# Mutating a minibinder against a Gins51 C-terminal domain-containing protein

The site on this Gins51 C-terminal domain-containing protein from Candidatus Bathyarchaeota posed a problem of mixed chemistry. Its helices displayed aromatic rings and leucines among amides, glutamates and lysines, so a binder had to cover nonpolar surface without stranding polar groups. All structures and outcomes here were computed, and none was confirmed by experiment.

Target sequence: MYTKLYNAWQNEEEHEEIQSLPENFYQEVASYLKKLTTEIKSLDGKSLKAKLKNQELKNIQLLLQTLIQKRFQKIVETLFKRNATINQANLTREEKVLYNQLKQVKEKLDSLVTRVLEGTVPEYSLEKEPKNVILRFLQETPALVGVDLKTYGPFKAEDIVSIPLGNIESLIKRGIVKKVNI

Starting binder, 64 residues: SAYLLDIIENSDNDETKEIAMLAFKKILLAAIRRISENGVGPDSKRMMDMGQRFVQLYEAFMAR

Predicted structure:
């Protein structure tokens, strides 16, 4: 198992593209780690053999951590930076789940870009800037886009802000904000 | 680091091999961390190749 994990790590470090791993690769490594941990418990903790096995455990943990992180970086870069797909045959079972979740996030991001560009492509920005409203936020709220297409927030509970936000009636009705009249 | 690999491969004494293996494992841990943080460079290829040789020697020793 140690040679197999080291070679997978080395191969992943040496290549730009994500490398092929067996579907159950992480399950096999996890089983080996459990076996190694059990063996260490049966040894005199001061013995040379126990020190060797403990150092093996440390090295395997670092190899595994760095391998997973490197492969994740390649998945993200392929999907978001290159706008390409990955051959799922190269992914482990756990990585296929992560990849499919990331695709859903990418679709939402692409939809957001499209909606913003459609709002900004017609030159309807000749409208006067609407009056700001003074709002008190009643709960933690993600960043919002004003009618001026600028981003405001995120906000915390009890934040009081003056922002050019449209269609606030829905937020008031849902109990997210209160309008402050001064 | 090549010196430690020579001891691991050639020594008649298992305790001497084990001490050399422990020393090399610590060097290898630091190298893995450094390569993972900084990427593969001209100097890292040699260390990675020595690490591959070490892991093979270690597994063969432990299988005895």
């Amino acid at each position: 198992m140690y040679t197999k994990l080291y070679n997978a790590w080395q191969n992943e470090e040496e290549h730009e593209e994500i490398q092929s791993l067996p579907e159950n690769f992480y399950q096999e490594v996890a089983s080996y780690l459990k076996k190694l941990t059990t063996e260490i418990k049966s040894l005199d903790g001061k013995s040379l053999k126990a020190k060797l096995k403990n150092q093996e455990l440390k090295n395997i943990q670092l190899l595994l951590q760095t391998l997973i992180q490197k492969r994740f970086q390649k998945i993200v870069e392929t999907l978001f930076k290159r706008n390409a797909t990955i051959n799922q045959a190269n992914l482990t079972r756990e990585e296929k789940v992560l990849y499919n979740q990331l695709k859903q996030v990418k679709e939402k991001l692409d939809s957001l870009v499209t909606r913003v560009l459609e709002g900004t492509v017609p030159e309807y920005s000749l409208e006067k800037e609407p009056k700001n409203v003074i709002l008190r936020f009643l709960q933690e709220t993600p960043a919002l886009v004003g009618v001026d297409l600028k981003t405001y927030g995120p906000f915390k509970a009890e934040d009081i802000v003056s922002i050019p936000l449209g269609n606030i009636e829905s937020l008031i009705k849902r109990g997210i904000v209160k309008k402050v009249n001064i | 680091s090549a010196y430690l690999l020579d001891i691991i491969e050639n020594s008649d004494n298992d305790e001497t091999k084990e001490i050399a293996m422990l020393a090399f494992k610590k060097i290898l841990l630091a190298a893995i961390r450094r390569i993972s943080e900084n990427g593969v460079g001209p100097d890292s290829k040699r260390m990675m190749d020595m690490g591959q040789r070490f892991v093979q020697l270690y597994e063969a020793f432990m299988a005895r």

Each variant carried one binder mutation, made on the best design so far and compared with it. Only improvements were carried forward.

## Y to K at position 58

With Y to K at position 58, predicted affinity fell far below that of the starting design. In the binder's third helix, Y58 had rested against target Y2 and E56 and hydrogen-bonded to E56. The variant could not be placed reliably on the target, suggesting that a possible charge pair was no substitute for the ring and its hydroxyl.

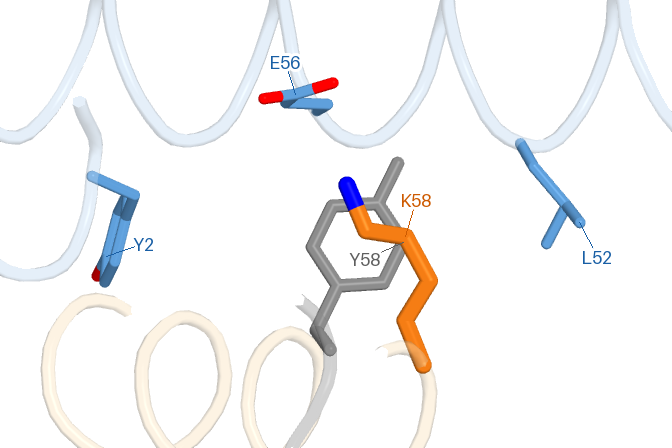
Y to K at position 58, with the old side chain in gray, the new one in orange, and target Y2, L52 and E56 in blue. In every panel, a dashed line is a polar contact in that particular model; a bond that most other predictions lack is treated as absent in the text.

## D to G at position 49

Given D to G at position 49, the variant was expected to fall far short of the starting design in binding. Binder D49 had hydrogen-bonded to target Q10, despite lying near the like charge of target E14. No dependable bound arrangement emerged. Glycine removed the bonding group and may also have loosened the third helix.

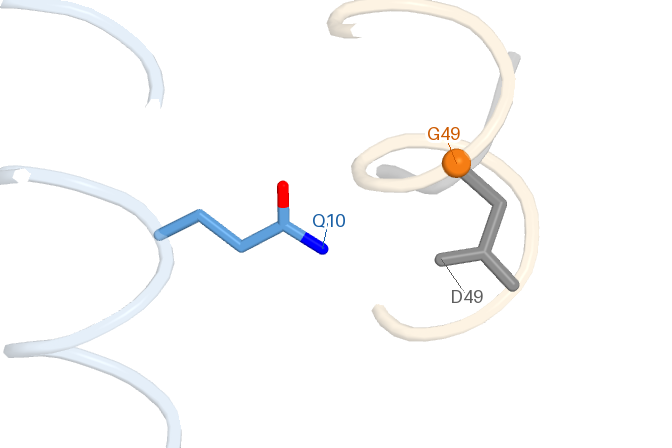
D to G at position 49, overlaid on the earlier pose beside target Q10.

## E to Q at position 18

E to Q at position 18 was predicted to be strongly affinity-reducing. E18, in the binder's second helix, had lain against target L48 and L52, but the variant's placement was uncertain. Glutamine has nearly the same shape and E18 had no salt bridge to the target, so the contacts did not explain the loss.

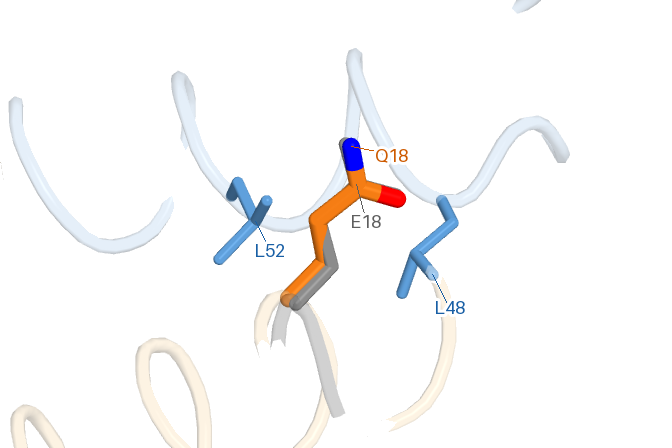
E to Q at position 18, superimposed on the earlier pose with target L48 and L52.

## M to F at position 48

M to F at position 48 left the design a much weaker predicted binder. This third-helix residue kept its backbone hydrogen bond to target Y6 and its packing against W9, Q10 and E14. Elsewhere, binder K45 lost its salt bridge to target E14, binder D49 its hydrogen bond to Q10, and binder K26 its contact with Q55. The rigid ring may have displaced its neighbors.

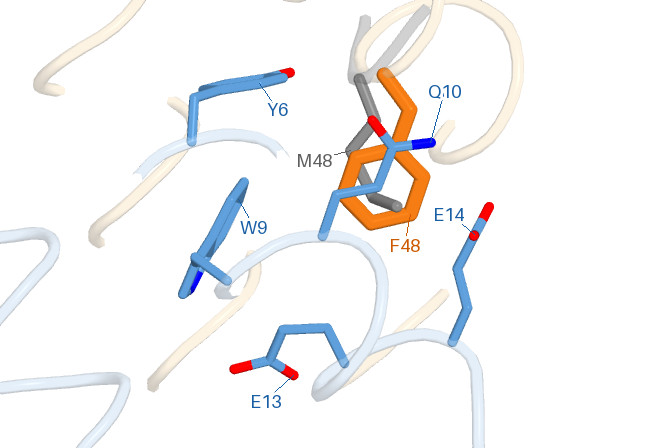
M to F at position 48 among target Y6, W9, Q10, E13 and E14.

## E to D at position 18

Due to E to D at position 18, the modelled interaction was severely undermined. No trustworthy complex showed whether the contacts with target L48 and L52 survived. Aspartate kept the charge and glutamine had kept the length, so the position perhaps required both.

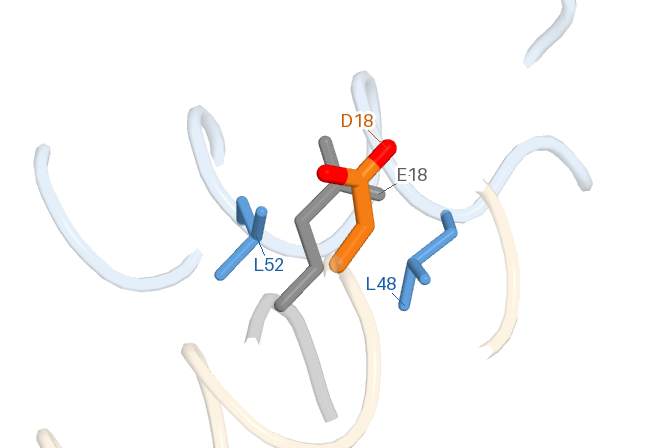
E to D at position 18, overlaid on the earlier pose near target L48 and L52.

## L to F at position 29

With L to F at position 29, predicted affinity rose above that of the starting design. The second-helix leucine had touched target N59 and L62, and phenylalanine reached K58 as well, plausibly covering the nonpolar stem of that lysine. Binder M62 gained contact with target K53, while binder K25 lost contact with target E56. This variant became the best design so far.

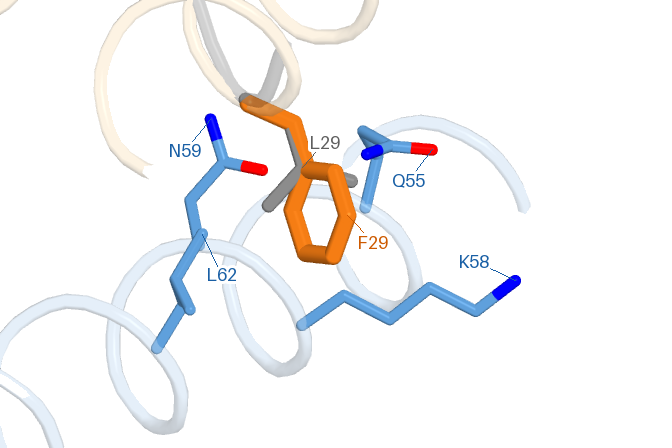
L to F at position 29 beside target Q55, K58, N59 and L62.

## E to L at position 59

Given E to L at position 59, binding was expected to fall far short of the best design so far. From the third helix, E59 had hydrogen-bonded to the backbone of target M1, Y2 and T3 and to the T3 side chain. Leucine only grazed T3, and binder Q52 and M62 lost their packing. A new salt bridge from binder K25 to target E56 apparently could not compensate.

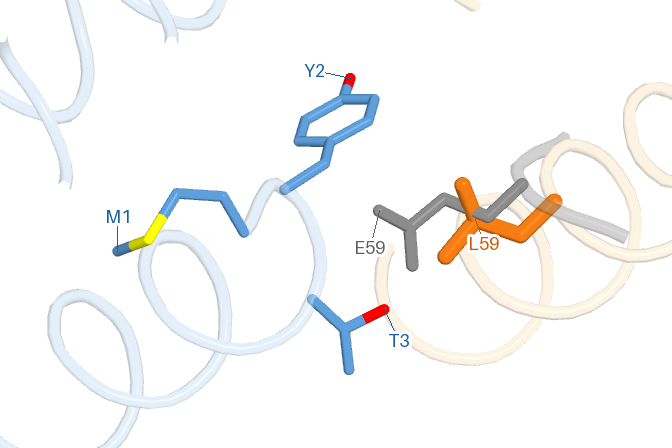
E to L at position 59 near target M1, Y2 and T3.

## E to W at position 59

E to W at position 59 was computed to be affinity-reducing. Tryptophan found no lasting contact with the target, and binder M62 again parted from target K53. Both replacements suggested that the carboxylate mattered, since the exposed backbone NH groups at the start of a helix favor hydrogen-bond acceptors.

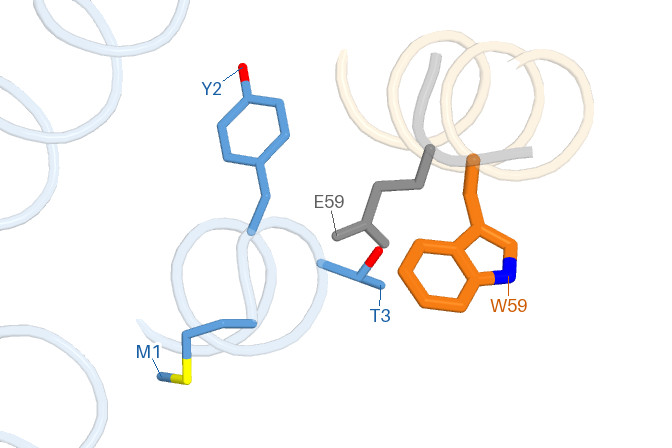
E to W at position 59 near target M1, Y2 and T3.

## I to F at position 32

I to F at position 32 made for a far weaker binder in the prediction. This second-helix isoleucine had nestled against target W9, L62 and L63, and the ring added Y6 and N59. Binder K25 regained target E56, but binder L28 lost Y6, and binder S36 lost both W9 and T66. The extra bulk probably crowded a space that was already filled.

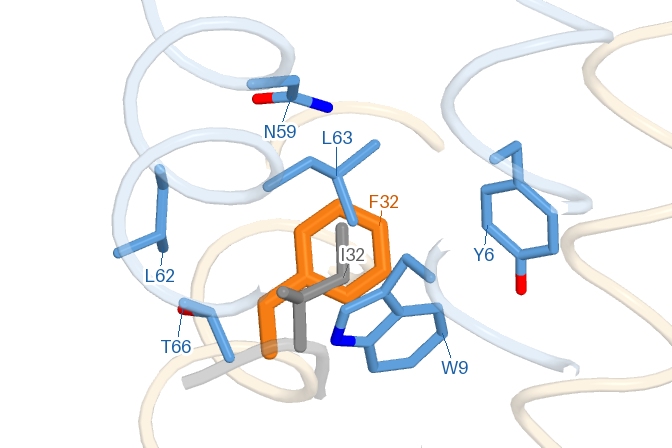
I to F at position 32 among target Y6, W9, N59, L62, L63 and T66.

## S to L at position 36

S to L at position 36 badly undermined the predicted interaction. In the second helix, S36 had hydrogen-bonded to target W9 and touched T66, whereas the variant had no well-defined placement. Leucine lacked the hydroxyl and added volume, and either change could have been responsible.

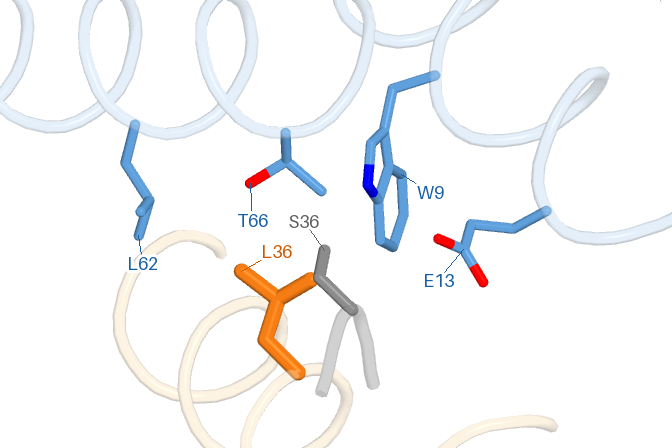
S to L at position 36, superimposed on the earlier pose with target W9, E13, L62 and T66.

## Q to K at position 52

With Q to K at position 52, predicted affinity roughly matched the best design so far. Lysine preserved this third-helix position's packing against target Y6 but dropped the hydrogen bond to N7, which therefore seemed dispensable. Q52 was retained.

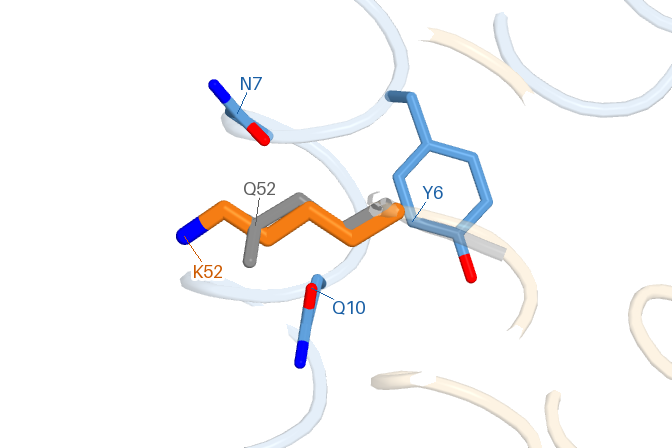
Q to K at position 52 beside target Y6, N7 and Q10.

## K to Q at position 25

Given K to Q at position 25, the variant was expected to surpass the best design so far in binding. The second-helix lysine had leaned on target L52 and Q55, with a backbone hydrogen bond to N59. Glutamine traded the L52 contact for Y2 and added hydrogen bonds to Y2 and N59, plausibly because an amide can both donate and accept.

Binder M21 and Y58 also reached target L52, and binder M62 reached target K49, although binder L22 left target Q55. The mutation was carried forward alongside F29.

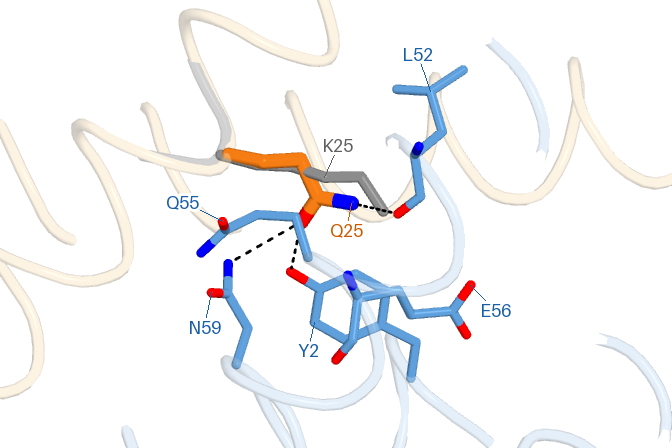
K to Q at position 25 among target Y2, L52, Q55, E56 and N59.

## Q to S at position 25

Q to S at position 25 was predicted to be about affinity-neutral. Serine lost target Y2 but kept the Q55 contact and the hydrogen bonds to N59, while binder L22 regained Q55. Side-chain bonding to N59, which lysine had lacked, may thus have mattered more than reaching Y2. Q25 stayed.

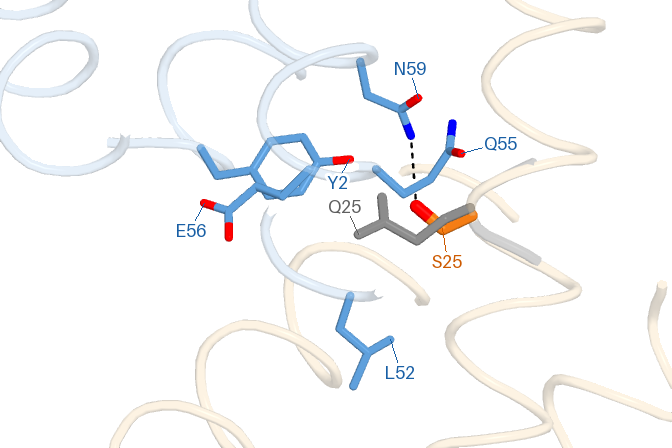
Q to S at position 25 among target Y2, L52, Q55, E56 and N59.

## E to K at position 15

E to K at position 15 left the design an about equally good predicted binder and was not adopted. Either side chain merely brushed target L48, so this second-helix position was probably too peripheral for its charge to matter.

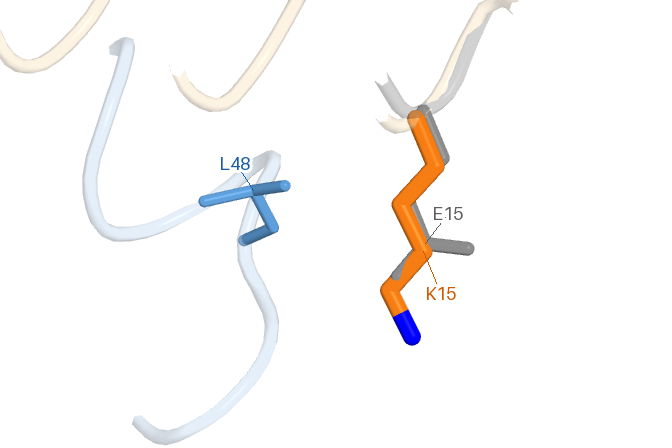
E to K at position 15 near target L48.

## F to P at position 29

After F to P at position 29, the modelled interaction was essentially undisturbed in strength. Proline touched target N59 but not K58 or L62, and binder L28 lost target Y6. Binder R33 picked up L62 and binder S36 hydrogen-bonded to target E13, possibly compensating. Because proline usually strains a helix, this tolerance deserved caution. F29 was kept.

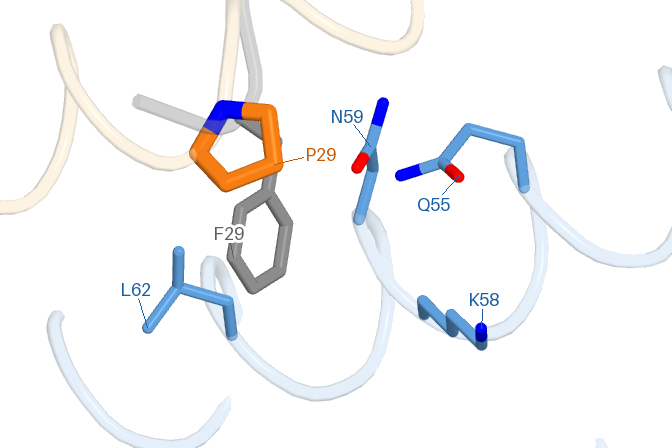
F to P at position 29 beside target Q55, K58, N59 and L62.

## L to F at position 22

With L to F at position 22, computed affinity stayed about level with the best design so far. The ring kept this second-helix position's contacts with target K51 and L52 and added Q55. There seemed to be room for bulk but little reward, and L22 remained.

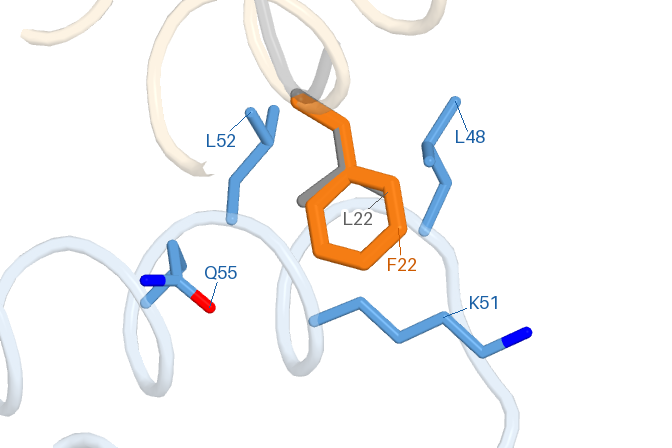
L to F at position 22 beside target L48, K51, L52 and Q55.

## The resulting design

The best design overall combined L to F at position 29 with K to Q at position 25. It was predicted to bind far better than the starting design, through a confidently modelled interface.

Final sequence: SAYLLDIIENSDNDETKEIAMLAFQKILFAAIRRISENGVGPDSKRMMDMGQRFVQLYEAFMAR

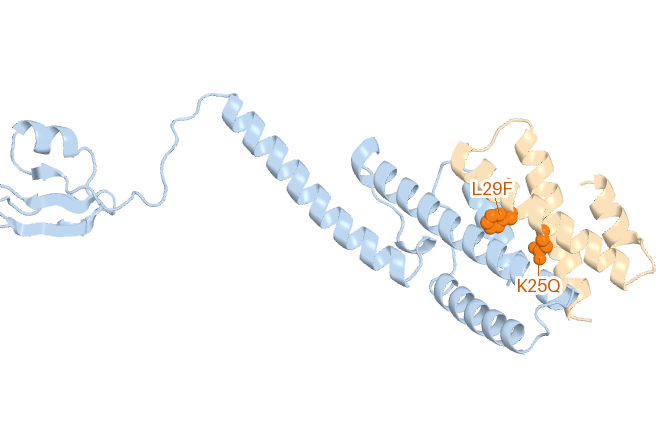
The whole final complex, with the target in pale blue, the binder in pale orange, and the mutated side chains Q25 and F29 as orange spheres.

## What the predictions favored

The binder's second and third helices carried the interface. Around target W9, the predictions favored aliphatic I32, flexible M48 and small, hydrogen-bonding S36. Near target N59, they preferred a neutral hydrogen-bonding side chain, Q or S, at binder position 25, and F over L at position 29, although proline's result suggested that a ring of that kind was not essential.

They also favored keeping binder E59 against the target's N-terminal backbone, Y58 against target Y2 and E56, D49 by target Q10, and E18 by target L48 and L52. Binder positions 15, 22 and 52 tolerated the replacements tried. The changes to avoid were added bulk around target W9, loss of the hydrogen-bonding side chains at binder positions 49, 58 and 59, and even conservative substitution of binder E18.